# Fitting a nanobody to a charged site on a cupin protein

The target, a cupin domain-containing protein from Bacteroidales, posed a problem of mixed chemistry. Its site combined loops bearing arginine, lysine and acidic side chains with strands bearing valine and isoleucine. A binder has to cover the nonpolar parts of such a surface while compensating any charged group that it takes out of water.

Target sequence: MTRMGQTYADLLQYRPIFEERRWGEYKVVNTAEFSNGYKSITKQLKIKSDKSISYQLHRHRNEVWTFIDGEGVLVLDDIRSVVSRGDTVTIKKGVKHVIIAELYKIIKGYIIMCPFIILEIV

Starting nanobody: QVQLQESGGGLVQPGGSLRLSCAASGLTSIPDSMSWYRQAPGKERELVATTHVGVGIDQYADSVKGRFTISRDNAKNTVSLQMNSLKPEDTAVYYCNLDGEAGGKDYDYWGQGTQVTVSS

Backbone model:
Amino acid sequence: MTRMGQTYADLLQYRPIFEERRWGEYKVVNTAEFSNGYKSITKQLKIKSDKSISYQLHRHRNEVWTFIDGEGVLVLDDIRSVVSRGDTVTIKKGVKHVIIAELYKIIKGYIIMCPFIILEIV
Amino acid sequence: QVQLQESGGGLVQPGGSLRLSCAASGLTSIPDSMSWYRQAPGKERELVATTHVGVGIDQYADSVKGRFTISRDNAKNTVSLQMNSLKPEDTAVYYCNLDGEAGGKDYDYWGQGTQVTVSS
């Protein structure tokens, strides 16, 4: 696979812009293209109380999760931690991950998806 | 066709125990979670316990924590709920729920329910 990143035409193929899922919903809120041809997609997610996305990994993208509301358990390669409002987590390619919403709490957050780590500015 | 069959409900005195079981048939994938819900007359259905398959994380409603234990048989897609120290407030219809994704499509299956009655 060529790693020039996604073209503008590829970004226009991101459908759906909004999707309801068994675990909650997401909405694509931004797409960006960088000078090196790589692209990023930002999604806003809501994860229902006691639901999770599937426990999975991605071979070709990194993700940065920023939590804006709620509490949950993050599992990265079988290591558990608590996440809550204000936390930011980077998930590198190949790392298995899942987030599970705490009882009676809905998790809201943003996920940035890209083939490289976008930013490390302090 | 996916079917969930609950069993183990019944009448029990306060302080007693029951074990509920839910057997799934027709599943083509491993669920993301297996859960027990309950609904008392005139109330909304509420979560009792969930086990998150694959990561082994179990969650319990505050009202049952320490008294109920969810478990699953990894080989059979069977989930159980051990209910100890039962109280009249635990009286409800208990429902099994499986939640997951197969072939890119979400699924959310429910059993028919089993009655639990805690009374003198």

All structures and binding outcomes here were predicted by computer, and none was measured in the laboratory. Residues are numbered sequentially along each chain, without an antibody scheme. The binder met the target through its three variable loops, CDR1 to CDR3, and framework residue Leu47. Each variant was built from the best design so far and compared with it.

## H52Y+D106Y

The binder's His52, in CDR2, rested against target Ile100. Its Asp106, in CDR3, formed salt bridges with target Arg21 and Arg22 and a hydrogen bond to the Arg22 backbone.

With tyrosine at both positions, the variant was expected to be a much weaker binder and was dropped. It had no reliable pose from which to read new contacts. Losing a negative charge beside the arginines was a plausible cost, although either substitution could have been responsible.

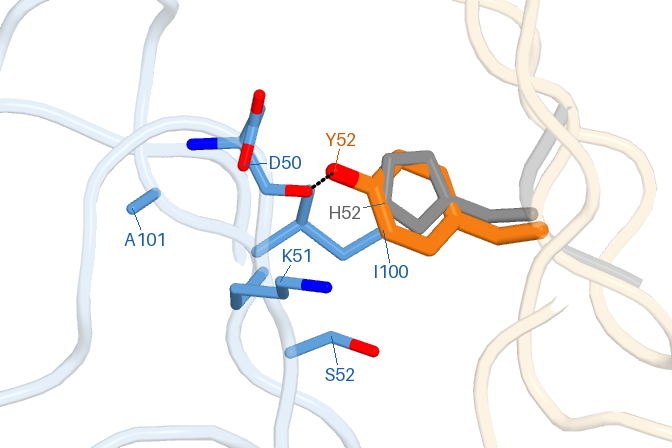
H52Y near target Asp50, Lys51 and Ile100, with the old side chain in gray, the new one in orange and target residues in blue. In every panel, a dashed line is a polar contact in that particular model; the text follows the consensus of the predictions, so the two can differ.

## D32E+I57Y+D106W

In CDR1, the binder's Asp32 paired with target Arg22 and hydrogen-bonded to Ser54. Binder Ile57, in CDR2, lay against target Arg80 and Ile100, while Asp106 held the target's Arg21 and Arg22.

The prediction was for a weaker binder, with an uncertain placement on the target. A longer acid and bulky aromatic rings may have fitted poorly, but their effects could not be separated.

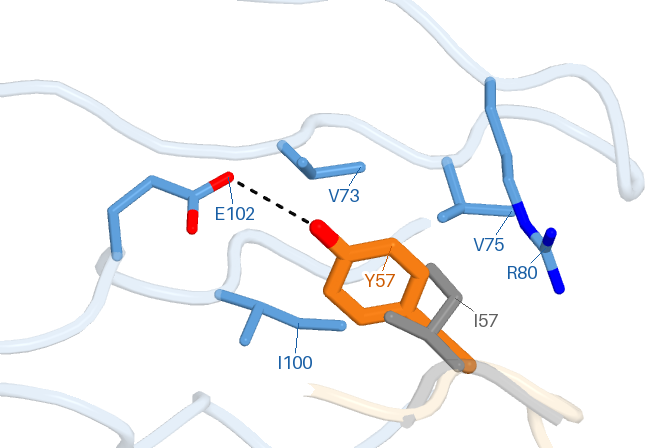
I57Y beside target Val73, Val75, Arg80 and Ile100.

## H52G+G56N

Both substitutions fell in CDR2, where His52 touched target Ile100 and the backbone of Gly56 hydrogen-bonded to target Arg80.

This variant was expected to bind much more weakly, and its position on the target was unresolved. Glycine has no side chain to pack and allows unusual backbone angles, so the pair may have removed a contact while changing the loop's shape.

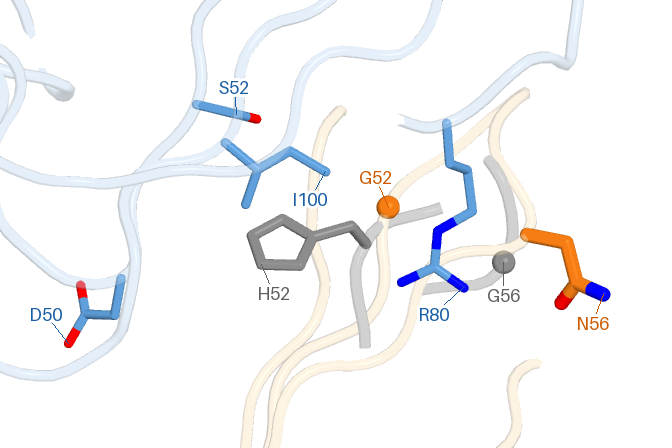
H52G+G56N with target Asp50, Ser52, Arg80 and Ile100.

## D32N+T50P

Binder Asp32 engaged target Arg22 and Ser54, whereas Thr50 in CDR2 only grazed target Asp50.

A much weaker binder was predicted, without a dependable pose, and the starting design remained the best so far. Asparagine resembles aspartate but cannot form a salt bridge, and proline removes a backbone hydrogen-bond donor. Either loss could have mattered.

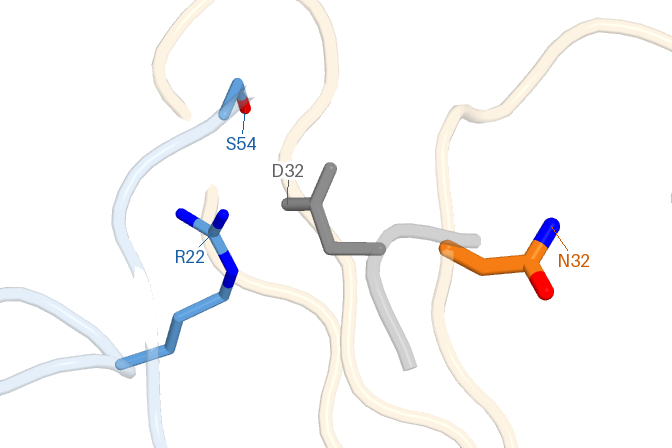
D32N near target Arg22 and Ser54, with the variant overlaid on the earlier design's pose.

## H52F+G104E

The binder's His52 leaned on target Ile100, and its Gly104, in CDR3, had no lasting contact with the target.

The variant was expected to be a stronger binder, and both substitutions were carried forward. Phe52 kept the Ile100 contact and also packed against target Asp50, Lys51 and Ser52. Nearby, binder Thr50 and Gln59 gained hydrogen bonds to Asp50, while Glu104 found no steady partner. The nonpolar ring may have seated CDR2 more snugly, although neither substitution was tested alone.

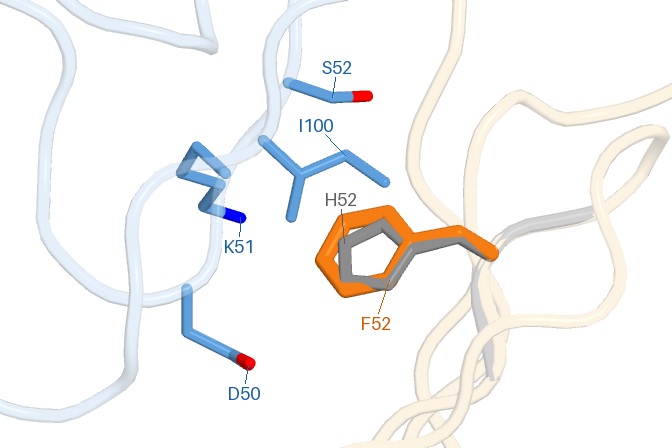
H52F among target Asp50, Lys51, Ser52 and Ile100.

## D32L+G56Q+D99W

Binder Asp32 paired with target Arg22, and the Gly56 backbone bonded to target Arg80. In CDR3, Asp99 formed salt bridges with the target's Arg22 and Lys51.

Predicted binding was far weaker, and the variant was discarded. No trustworthy complex emerged, but replacing acids with large hydrophobic residues probably left the target's positive charges poorly compensated.

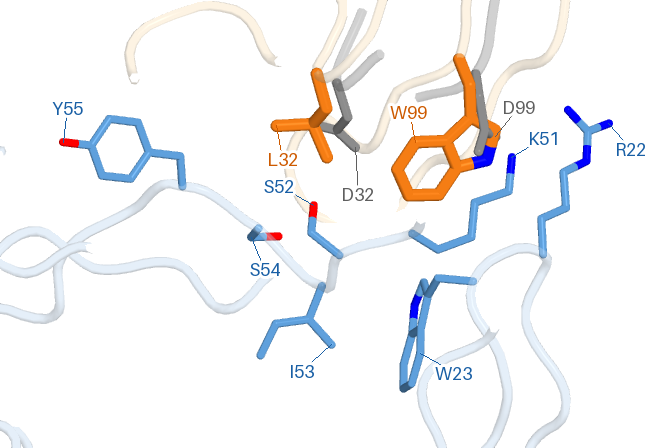
D32L+D99W near target Arg22, Trp23, Lys51 and Ser54.

## F52H+D99E

This variant restored histidine in place of binder Phe52, which covered target Asp50, Lys51, Ser52 and Ile100. It also lengthened Asp99, the partner of target Arg22 and Lys51.

It was expected to be a much weaker binder and could not be placed with confidence. The result was consistent with a preference for phenylalanine at position 52, though the accompanying substitution prevented a clean test.

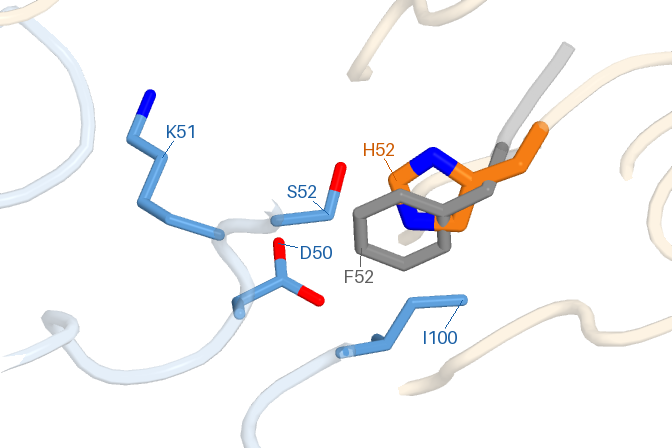
F52H overlaid on the earlier design's pose, near target Asp50, Lys51, Ser52 and Ile100.

## F52V+D106Y

The binder's Phe52 spanned the patch from target Asp50 to Ile100, and its Asp106 paired with target Arg21 and Arg22.

Here too a much weaker binder was predicted, with no clear pose. Valine may have been too short to cover the patch, and tyrosine could not supply aspartate's charge.

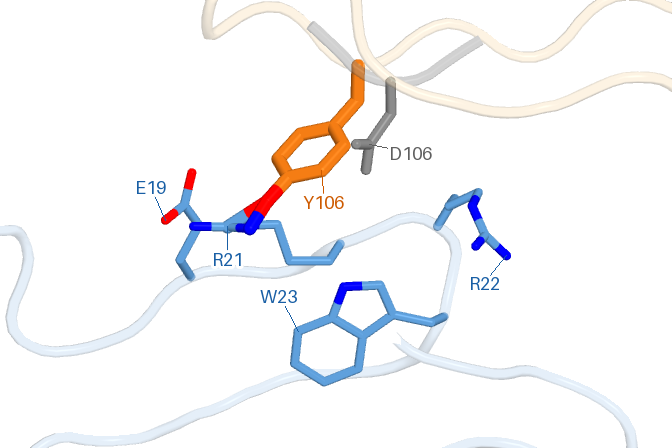
D106Y beside target Glu19, Arg21, Arg22 and Trp23.

## Q59Y+E101N

In CDR2, Gln59 hydrogen-bonded to the target's Asp50 and Ala101 backbone. In CDR3, Glu101 formed salt bridges with target Arg21 and Arg22 and a hydrogen bond with Ser54.

The pair was expected to weaken binding greatly and left the complex ill defined. Asparagine lacks glutamate's reach and charge, and a rigid tyrosine may have been unable to reproduce glutamine's hydrogen bonds.

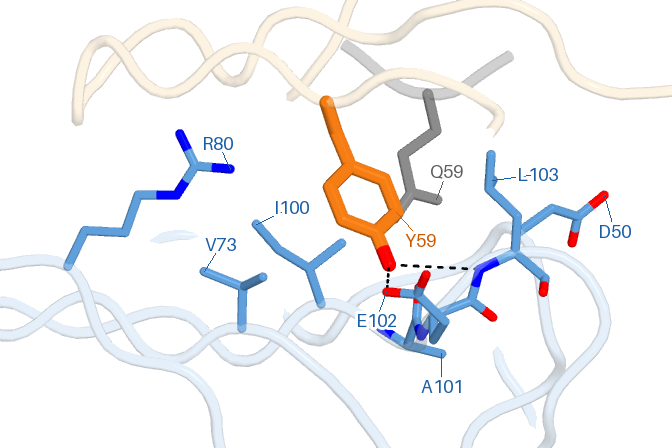
Q59Y near target Asp50, Ala101, Glu102 and Leu103.

## D99E+E101L+D106Y

These CDR3 acids all faced positive charge: Asp99 met target Arg22 and Lys51, while Glu101 and Asp106 met target Arg21 and Arg22.

The variant was expected to be a weaker binder and was not kept. Glu99 retained a salt bridge only to Lys51, Leu101 just brushed target Ser54, and Tyr106 lay against Arg22. Packing on an arginine apparently did not make up for the lost charge pairing.

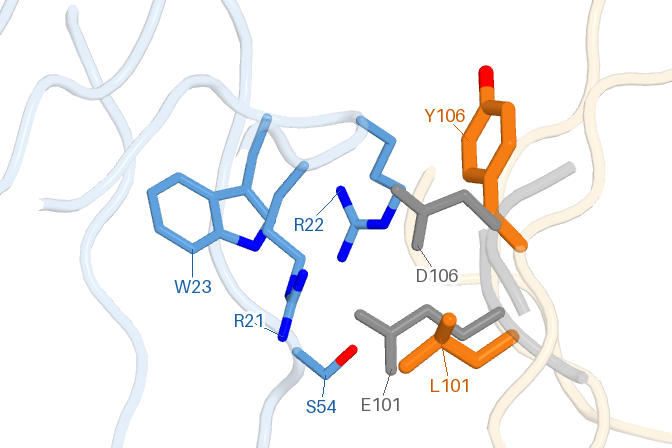
E101L+D106Y with target Arg21, Arg22, Trp23 and Ser54.

## S33R+D99E

The binder's Ser33, in CDR1, made no consistent contact, while its Asp99 bridged target Arg22 and Lys51.

A stronger binder was predicted, and this became the best design so far. Arg33 formed a salt bridge with target Asp50, hydrogen-bonded to its backbone and packed against Lys51 despite their like charges. Glu99 paired with Lys51 and may have eased that repulsion. The substitutions plausibly worked together, offering opposite charges to a neighboring acid and base on the target.

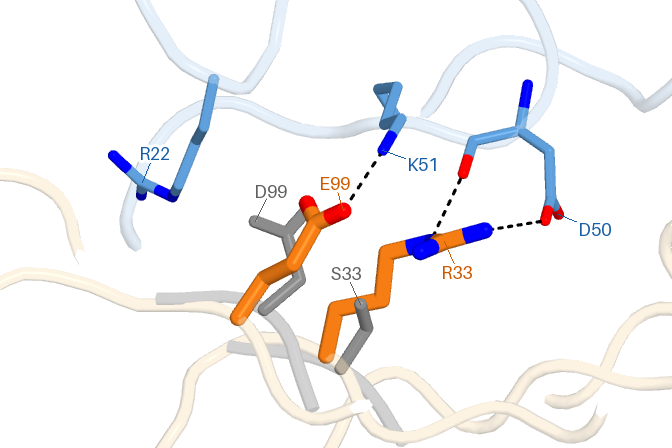
S33R+D99E near target Arg22, Asp50 and Lys51.

## G54P+G56N

Within CDR2, Gly54 made glancing contact with target Tyr55, and Gly56 hydrogen-bonded through its backbone to target Arg80.

This variant was expected to be a far weaker binder and was set aside. Pro54 packed against Tyr55, Asn56 kept the backbone bond, and binder Gln59 gained contact with target Leu103. However, binder Thr50 and Phe52 lost their hold on target Asp50. Replacing both glycines may have shifted the loop, a reason to look beyond the substituted residues when judging a variant.

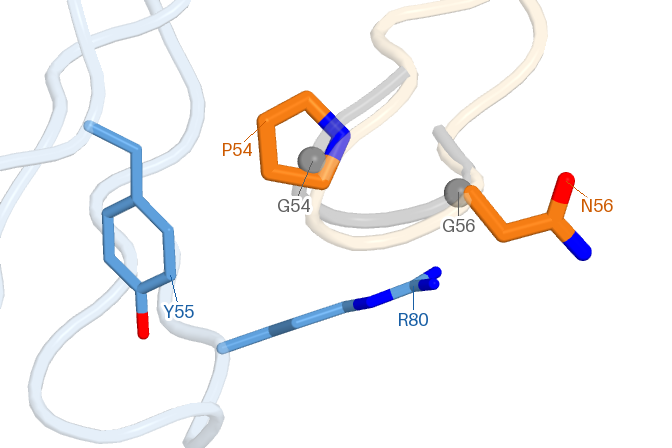
G54P+G56N beside target Tyr55 and Arg80.

## G56P+G103V

Binder Gly56 again began with its backbone bond to target Arg80, while Gly103 in CDR3 had no steady partner.

The expected result was a much weaker binder. Pro56 scarcely reached Arg80, and Val103 made no lasting contact. Binder Val55 lost its own backbone bond to Arg80, and Glu101 and Asp106 lost their salt bridges to target Arg22. Restricting the backbone in either loop may have disturbed the wider interface.

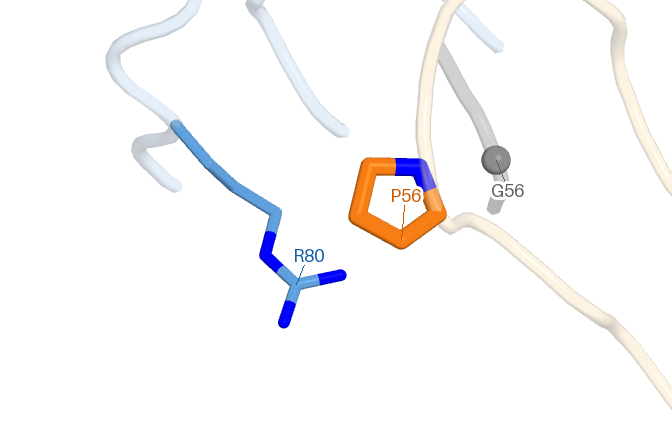
G56P next to target Arg80.

## G54P+V55A+A102V

The binder's Gly54 grazed target Tyr55. Its Val55 packed against target Tyr55 and Val75 and made a backbone bond to Arg80, while its Ala102, in CDR3, had no stable contact.

The variant was expected to be a stronger binder, and all three substitutions were retained. Pro54 now covered Tyr55 and Val75, and binder Val53 also reached Tyr55. Neither Ala55 nor Val102 touched the target steadily. Proline seemed to take over the nonpolar role of Val55. Since G54P had also appeared in a much weaker variant, its value probably depended on the surrounding residues.

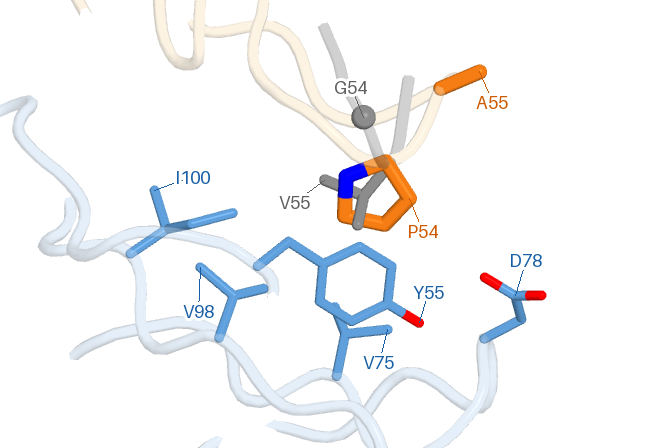
G54P+V55A near target Tyr55, Val75, Val98 and Ile100.

## G100E+E101H

In CDR3, Gly100 lightly touched target Arg22, and Glu101 engaged target Arg21, Arg22 and Ser54.

Binding was predicted to be weaker. Glu100 found no steady partner, and His101 lay against target Trp23. Binder Asp108 gained a salt bridge to Arg22, but Asp32 and Asp106 lost theirs, and binder Glu104 came near the like-charged target Glu19. Moving the acid by one position apparently upset the network, suggesting that placement mattered as well as net charge.

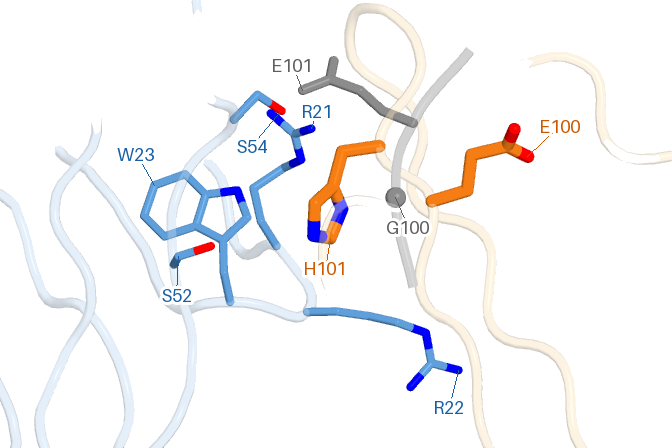
G100E+E101H with target Arg21, Arg22, Trp23 and Ser54.

## D32S+E99D

Binder Asp32 held target Arg22 and Ser54, and binder Glu99 paired with target Lys51.

This combination was expected to give a weaker binder and was dropped. Ser32 offered Arg22 only a hydrogen bond, while Asp99 formed salt bridges with Arg22 and Lys51. Elsewhere, binder Asp106 lost its bridge to Arg22, and Val53 left target Tyr55. The added pairing at position 99 seemingly could not offset these losses.

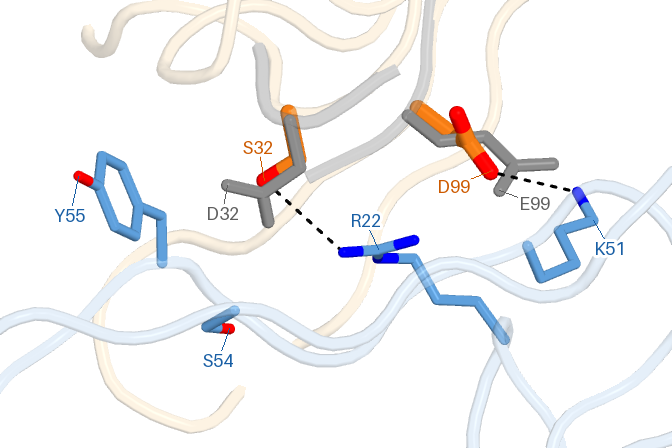
D32S+E99D near target Arg22, Lys51, Ser54 and Tyr55.

## R33D+E101Q

The binder's Arg33 paired with target Asp50 and lay against Lys51, while its Glu101 bridged target Arg21 and Arg22.

A much weaker binder was expected, and no reliable pose was found. Aspartate at position 33 may have repelled Asp50, while neutral glutamine could not maintain salt bridges to the arginines.

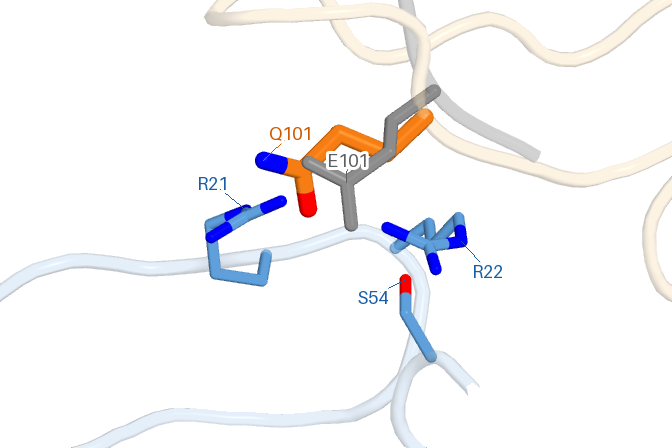
E101Q overlaid on the earlier design's pose, beside target Arg21, Arg22 and Ser54.

## S33R+H52F+G54P+V55A+D99E+A102V+G104E

The best design overall carried these seven substitutions. It was expected to be a much stronger binder than the starting nanobody, and its interface was predicted with confidence.

Final sequence: QVQLQESGGGLVQPGGSLRLSCAASGLTSIPDRMSWYRQAPGKERELVATTFVPAGIDQYADSVKGRFTISRDNAKNTVSLQMNSLKPEDTAVYYCNLEGEVGEKDYDYWGQGTQVTVSS

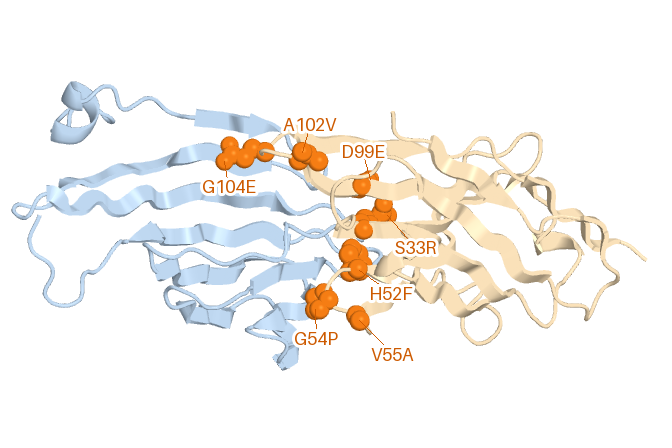
The final complex, with the target in pale blue, the binder in pale orange and side chains that differ from the start as orange spheres.

## What this target wanted from a binder

The predictions favored acids at binder positions 32, 101 and 106, arranged around target Arg21 and Arg22. Every variant that removed one of these charges was expected to bind more weakly, although each also carried other substitutions. Beside this cluster, binder Arg33 and Glu99 complemented target Asp50 and Lys51, and binder Thr50 and Gln59 added hydrogen bonds to Asp50.

For packing, the favored design placed Phe52 and Ile57 against target Ile100, Val53 and Pro54 against target Tyr55, and Leu47 against target Leu103. Binder Ala55, Val102 and Glu104 were carried along without steady contacts, so their contributions remained unclear.

The predictions disfavored combinations that neutralized or displaced the acids, reversed the charge at position 33, or replaced Phe52 or Gly56. They favored a binder with precisely placed opposite charges, a nonpolar aromatic ring at position 52 and compact hydrophobic residues nearby, in a loop that kept its glycine at position 56.